# Shaping a minibinder for a pyridoxal phosphate homeostasis protein

The starting design is a largely helical, 75-residue minibinder that cannot be placed with any certainty on its target, the pyridoxal phosphate homeostasis protein from Idiomarina. All structures and binding outcomes here come from computation, not measurement.

Target sequence: MTVAMTTKVAEKITNNLAEIRQQLQILSEESPHQQSVKLLAVSKKHSLEAIKAAIAAGQMHFGENYVQEAVAKITQLKEQTTDPVQWHFIGPVQSNKTKDIAQHFDWVQSVEREKIARRLNEQRPDDSQQLNLLLQVNIDDDDNKSGLAPEQVEALAEYVMNCPKLKLRGLMTILKAGTTEDEREKSFQQMYKLYQQLQQTYGEQIDTLSMGMSGDMRQAVLEGANMVRIGTAIFGERES

Starting design: EDDDDDDGLSPAARFLRRFRRQALRRYRRSGGRDPRARRLLRALARFRRRARRGAVDPDDDEIDLWLAYYDFIDI

Modelled complex:
């Protein structure tokens, strides 16, 4: 029974991944930007067994929001496989957790201020590959001042480019909930414009525009996203 | 309008409070079966109680709100 239940969960995850990848291939072919699209599997609050099932189906990029949970899964998985898994931290960065992030992750997509970038650079081990960074942009022009305003991107990007243990790869955004299709389209177009400007300044290393989730994946890809973040559609509802 | 009042909340907490009504609508539409909407509503209520006591830690309490919000929008 337990083995049969584990096999059914793995089969469901495999089928879900295949369906999503087929959708992304179709959208990539429709996109006027002719970009390939990478899938980020959002694995927060999912078991290591669910992650291993996704890895067996060929998924190598995983996103996590909770530092301690993620570190536990990352370290346990390293004991069990040599697959080239890439871990992305996509949650808000606490200043007192930057060491754990710098030591265990391959990407941080949620950098929005210089202090966090500085700590990540200082705390990245010397014998590790550069930590890949995306700058998180608050494209919705909200008065809460949370996130990087579009006009602040250039200054923070320049700072990161001078950090020897960090590698600037592009931009990320999380749109606020409840937006209309027209609002989302405008936001994605603005993000793509910022992304192109960053590429003009820093060249081909700027290769990642992380935007889009299950509900707006089509719009995001058609507007130039080349990494989408999918959780529940891969893994089902979370246990907790 | 009322959501823009200075009530001692940080900009991030004020932003996240604006999604309380959306979370409540989604929770009610589901017949109380939307665990992510429920979690965001609980996190907002907990933050408000801690703010009234003067017990808010910006690094911990605001992060808890952001995590609940990201869970709500499936990030």
């Amino acid at each position: 029974m337990t083995v049969a239940m584990t096999t059914k969960v793995a089969e469901k995850i495999t089928n879900n991944l295949a369906e999503i990848r087929q959708q992304l291939q179709i959208l990539s072919e429709e996109s006027p930007h002719q970009q390939s699209v990478k899938l980020l599997a959002v694995s927060k609050k999912h078991s290591l067994e669910a992650i291993k099932a996704a890895i067996a189906a060929g998924q190598m990029h995983f996103g996590e929001n909770y530092v301690q949970e993620a570190v536990a899964k990352i370290t346990q998985l390293k004991e069990q496989t040599t697959d080239p898994v890439q871990w992305h931290f996509i949650g808000p960065v606490q200043s007192n957790k930057t060491k754990d992030i710098a030591q265990h992750f391959d990407w941080v997509q949620s950098v929005e201020r210089e202090k966090i970038a500085r700590r990540l650079n200082e705390q990245r081990p010397d014998d590790s590959q550069q930590l890949n960074l995306l700058l998180q942009v608050n494209i919705d022009d909200d008065d809460n001042k949370s996130g990087l305003a579009p006009e602040q991107v250039e200054a923070l990007a320049e700072y990161v480019m001078n950090c020897p243990k960090l590698k600037l790869r592009g931009l990320m955004t999380i749109l606020k909930a409840g937006t209309t299709e027209d609002e989302r389209e405008k936001s994605f177009q603005q993000m793509y414009k910022l992304y192109q400007q960053l590429q003009q300044t820093y060249g081909e290393q700027i290769d990642t525009l992380s935007m889009g989730m299950s509900g707006d994946m089509r719009q995001a890809v058609l507007e130039g996203a080349n990494m989408v973040r999918i959780g529940t559609a891969i893994f089902g509802e979370r246990e907790s | 309008e009322d959501d823009d009042d200075d009530d001692g909340l940080s900009p991030a907490a004020r932003f996240l409070r604006r999604f309380r009504r959306q979370a409540l609508r989604r929770y009610r539409r589901s017949g109380g079966r939307d665990p992510r909407a429920r979690r965001l509503l609980r996190a907002l209520a907990r933050f408000r109680r801690r703010a009234r006591r003067g017990a808010v830690d910006p690094d911990d309490d605001e992060i808890d709100l952001w995590l609940a919000y990201y869970d709500f929008i499936d990030i």

Each design carries one or more replacements in the binder and is compared with the parent sequence, the best design up to that point.

## 1. L67->Y

What does L67->Y do in the binder's fourth helix? Computed binding goes down. Tyrosine swaps a branched hydrocarbon for a larger ring with a hydroxyl, but neither version has a reliable pose, so contacts cannot explain the loss.

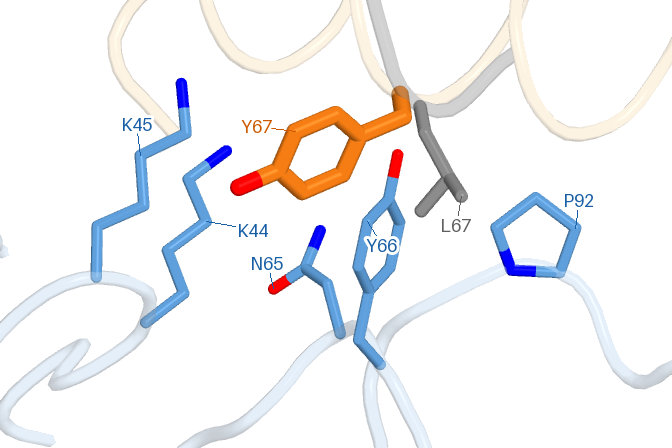
L67->Y near target K44, K45, N65, Y66 and P92, with the old side chain gray, the new one orange and target residues blue. Each close-up shows one of several predicted models, with close polar atoms joined by dashes; the text counts only contacts that most of the models share.

## 2. Q22->R

How does the extra positive charge of Q22->R fare in helix 2? The calculation disfavors it. The binder's placement stays uncertain, leaving no partner to identify for either glutamine or arginine.

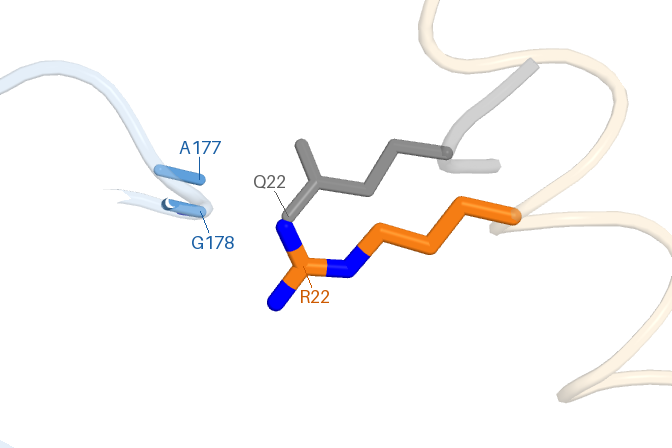
Q22->R beside target A177 and G178.

## 3. L67->G

What if L67->G removes the leucine side chain altogether? This design is inferior by the score and still lacks a dependable pose. Glycine tends to loosen helices, but tyrosine also loses here, so flexibility cannot account for both results.

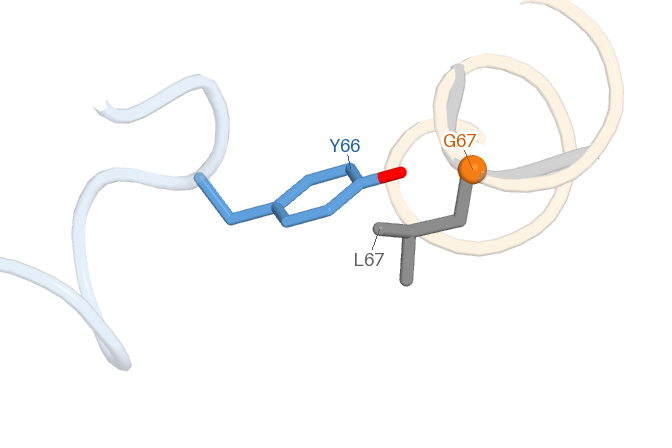
L67->G near target Y66, with the old binder overlaid on the new pose.

## 4. D71->A, D74->E and I75->F

What comes of combining D71->A in helix 4 with D74->E and I75->F in the tail? The set is predicted to weaken binding. It removes one acid, lengthens another and adds a terminal ring, but with no settled interface before or after, the cause is unclear.

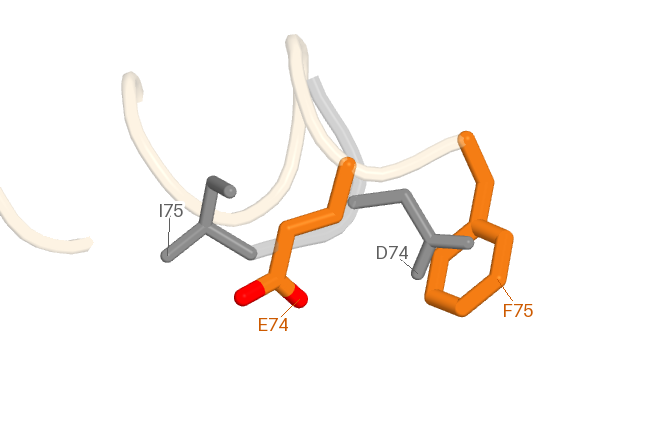
I75->F and D74->E, with the old binder overlaid on the new pose and no target residue near enough to draw.

## 5. I63->A

How does the binder respond to I63->A in helix 4? Computed binding goes up, and this design becomes the parent sequence. A credible pose now appears, with A63 resting against target Q94. Alanine is small and suits helices, so it may let helix 4 settle where the bulkier, branched isoleucine does not.

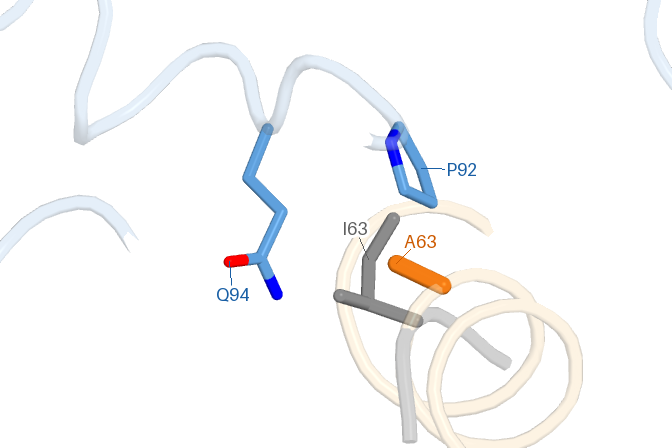
I63->A beside target P92 and Q94.

## 6. W66->H

What happens when W66->H puts a smaller, more polar ring in helix 4? The replacement is disfavored by the calculation. Binder W66 lies against target K145 and S146, whereas with histidine the pose becomes uncertain again. Tryptophan's broad face probably helps seat the helix on this loop.

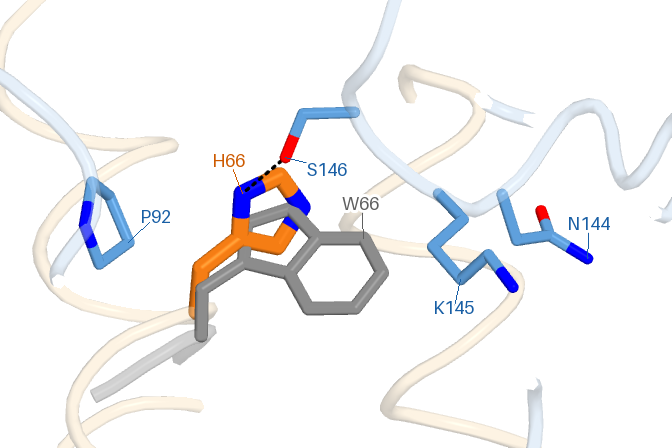
W66->H among target P92, N144, K145 and S146.

## 7. D59->E

What does lengthening an acid with D59->E do in helix 4? It is predicted to strengthen binding and is carried forward. D59 already hydrogen-bonds to target S95 and forms a salt bridge with target R113. E59 keeps both, and also nestles against S95 and bonds to its backbone, which suggests that the added reach matters.

Elsewhere, binder R18 pairs with target D142 and binder D60 bonds to target Q94. Less favorably, binder D71 loses its salt bridge to target R238, and binder R39 approaches the similarly charged target K45.

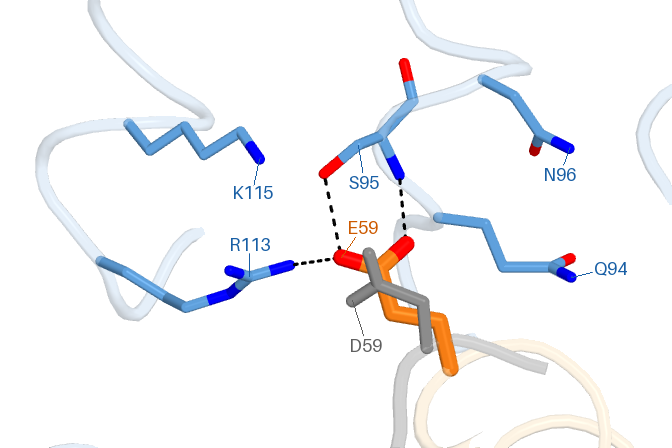
D59->E with target Q94, S95, N96, R113 and K115.

## 8. R39->F, Y70->F and D74->S

How do R39->F in helix 3, Y70->F in helix 4 and D74->S in the tail fare together? Computed binding drops sharply, and no reliable pose remains. In the parent sequence, R39 sits near the positive target K45, Y70 covers target P92 and I174, and D74 hydrogen-bonds to target T232. Losing the hydroxyl or the acid may outweigh any relief from repulsion, though the effects cannot be separated.

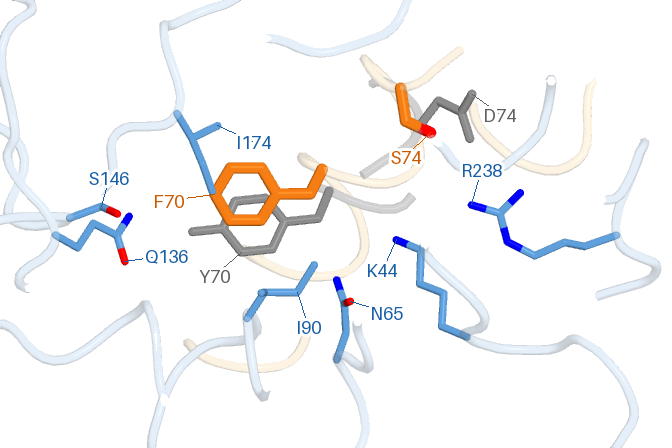
Y70->F and D74->S, overlaid on the earlier pose, near target K44, N65, Q136, I174 and R238.

## 9. I75->V

Does trimming the last residue with I75->V matter? Computed binding is essentially unchanged, so the parent sequence stays. Both side chains touch target I174 and M213, and the backbone still hydrogen-bonds to target K44 and N65, so the extra carbon seems dispensable. Binder Y70 gains a hydrogen bond to target S146, while binder R36 loses its bond to target T232.

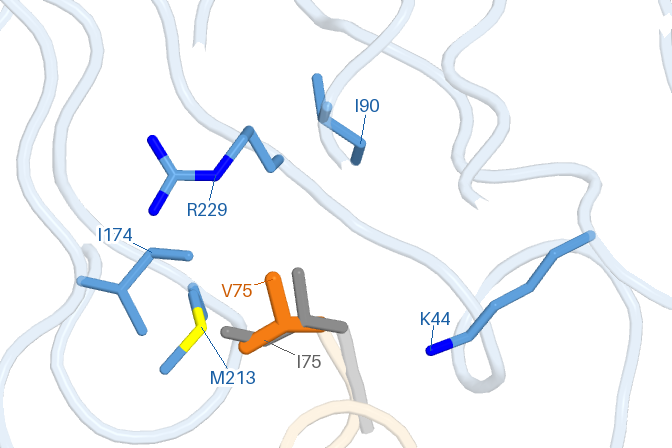
I75->V near target K44, I90, I174, M213 and R229.

## 10. A12->N

What does A12->N do in the loop before helix 2? The design is superior by the score and becomes the parent sequence. Alanine only grazes target N144, while asparagine lies against target K145 and hydrogen-bonds to the backbone of K145 and S146. An amide suits exposed loop backbone, which may explain the gain even as binder P11 leaves target N144 and binder R18 parts from target D142.

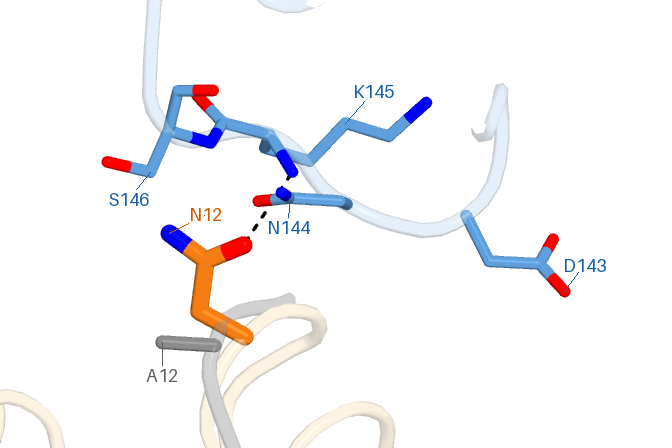
A12->N beside target D143, N144, K145 and S146.

## 11. P11->G, A63->S and D71->F

What follows when P11->G in that loop joins A63->S and D71->F in helix 4? The calculation strongly disfavors the set, and the binder can no longer be placed reliably. In the parent sequence, P11 touches target K145, A63 meets target P92 and Q94, and D71 makes a salt bridge with target K44 and a hydrogen bond to target Y66. A looser loop, a more polar position 63 or the missing charge could each contribute.

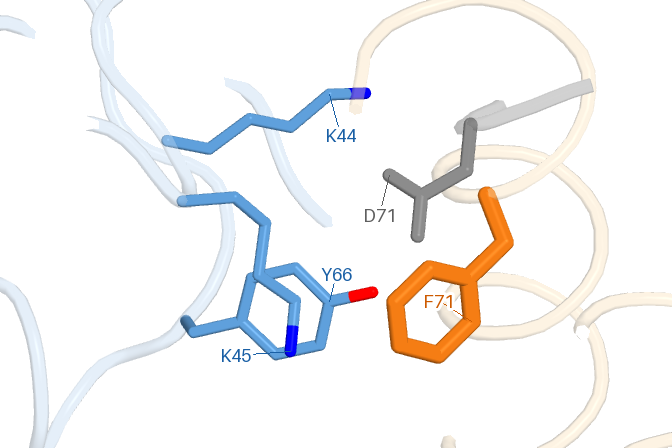
D71->F, overlaid on the earlier pose, near target K44, K45 and Y66.

## 12. F15->V

How does F15->V fare in helix 2? It is predicted to weaken binding greatly. The phenylalanine spans target D141, D143, N144 and K176, but valine reaches only D143, and binder N12 loses its hold on target K145 and S146. A new salt bridge from binder R14 to target D143 and a hydrogen bond from binder Y70 to target Q136 apparently do not compensate.

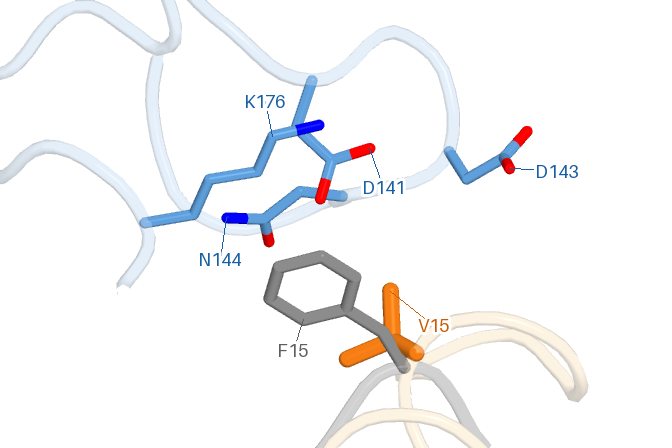
F15->V with target D141, D143, N144 and K176.

## 13. F15->V, D60->G and I75->V

What if F15->V comes with D60->G in helix 4 and I75->V in the tail? Computed binding goes up, and all three replacements enter the parent sequence. V15 touches target D143 and N144, G60 gives up the hydrogen bond to target Q94 and merely brushes it, and V75 preserves the tail's contacts.

Binder R14 settles against target D143 in a salt bridge, and binder Q22 bonds to the backbone of target A177 as binder F19 leaves that residue. Binder N12 keeps only its bond to the target's K145 backbone. D60->G is never tried alone, so the gain belongs to the combination, and the contacts do not fully explain it. A replacement that is costly by itself can still be part of a favored set.

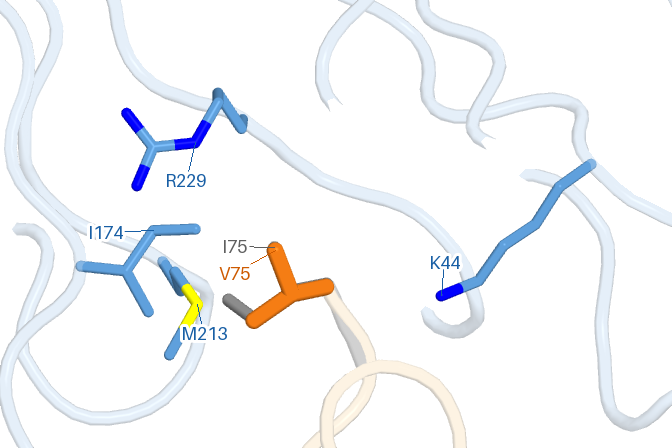
I75->V near target K44, I174, M213 and R229.

## 14. R14->T, R39->M and A63->N

What is the joint effect of R14->T, R39->M and A63->N, in helices 2, 3 and 4? The design is far inferior by the score, and its pose is unresolved. Threonine cannot reproduce the salt bridge from R14 to target D143, and asparagine may crowd target P92 and Q94 where alanine fits. Methionine removes the positive charge near target K45, but its own effect is unknown.

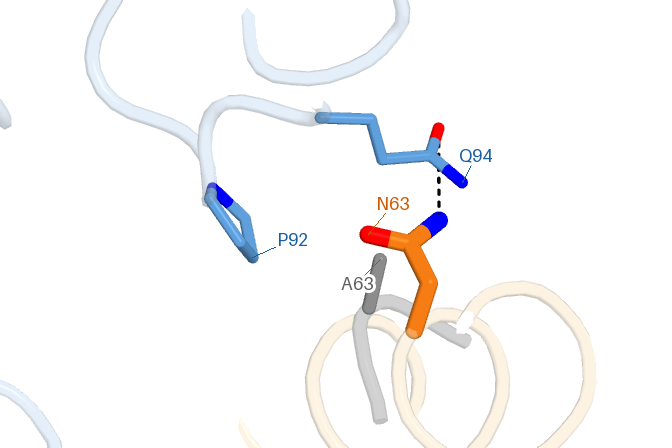
A63->N beside target P92 and Q94.

## 15. F19->R

How does exchanging a ring for a charge with F19->R play out in helix 2? Computed binding falls steeply. F19 has no persistent target partner in the parent sequence, and arginine only skims target N144, so contacts explain little. The ring might instead support the binder's own fold.

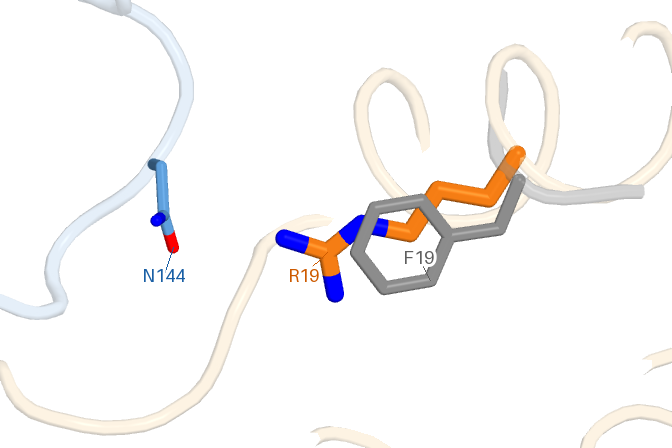
F19->R near target N144.

## 16. R20->F

What about the opposite exchange next door, R20->F? It is heavily disfavored by the calculation. Neither side chain consistently reaches the target. Binder Q22 gains packing against target A177, as does binder W66 against target S146, so the contacts leave this loss unexplained.

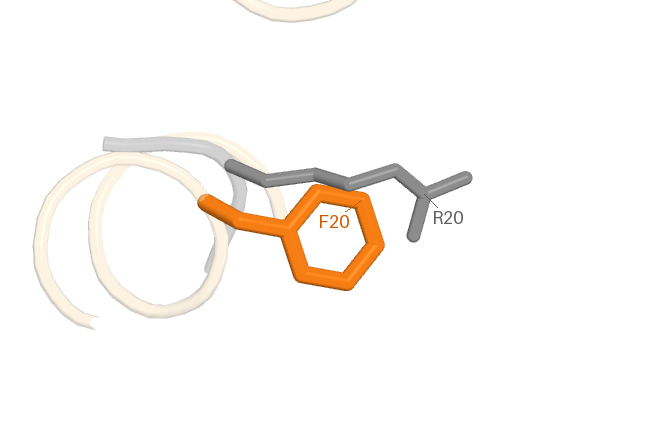
R20->F, with no target residue near enough to draw.

## The resulting binder

Design 13 is the best overall, far superior to the start by the score and with a confidently predicted interface. It carries A12->N, F15->V, D59->E, D60->G, I63->A and I75->V.

Final sequence: EDDDDDDGLSPNARVLRRFRRQALRRYRRSGGRDPRARRLLRALARFRRRARRGAVDPEGDEADLWLAYYDFIDV

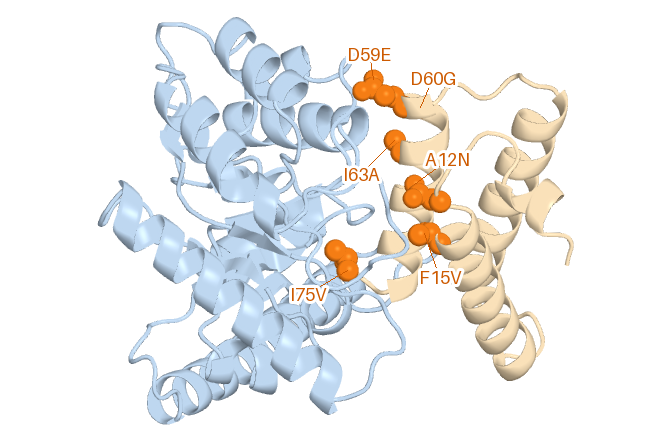
The whole final complex, with the target pale blue, the binder pale orange and side chains that differ from the start as orange spheres.

## What this target wants

Along helix 4, the predictions favor a long acid at binder position 59 for target S95 and R113, a small alanine at 63 against target P92 and Q94, and a broad tryptophan at 66 against target P92 and N144. Binder L67 and Y70 extend this surface, with Y70 also bonding to target Q136. In the tail, D74 bonds to target T232, and either isoleucine or valine at 75 suits target I174 and M213.

Polar contacts surround this core. The calculation favors asparagine at binder position 12 for the backbone of target K145. In the final model, binder R14 and R18 meet the target's acidic stretch from D141 to D143, and binder R36 pairs with target E237.

The predictions argue against histidine at 66, arginine at 19, phenylalanine at 20 and valine at 15 on its own. Tyrosine or glycine at 67 and arginine at 22 are disfavored too, though tried only in the starting design. Sets that strip R14, D71 or D74 of its charge also lose, with the cause unresolved among their replacements.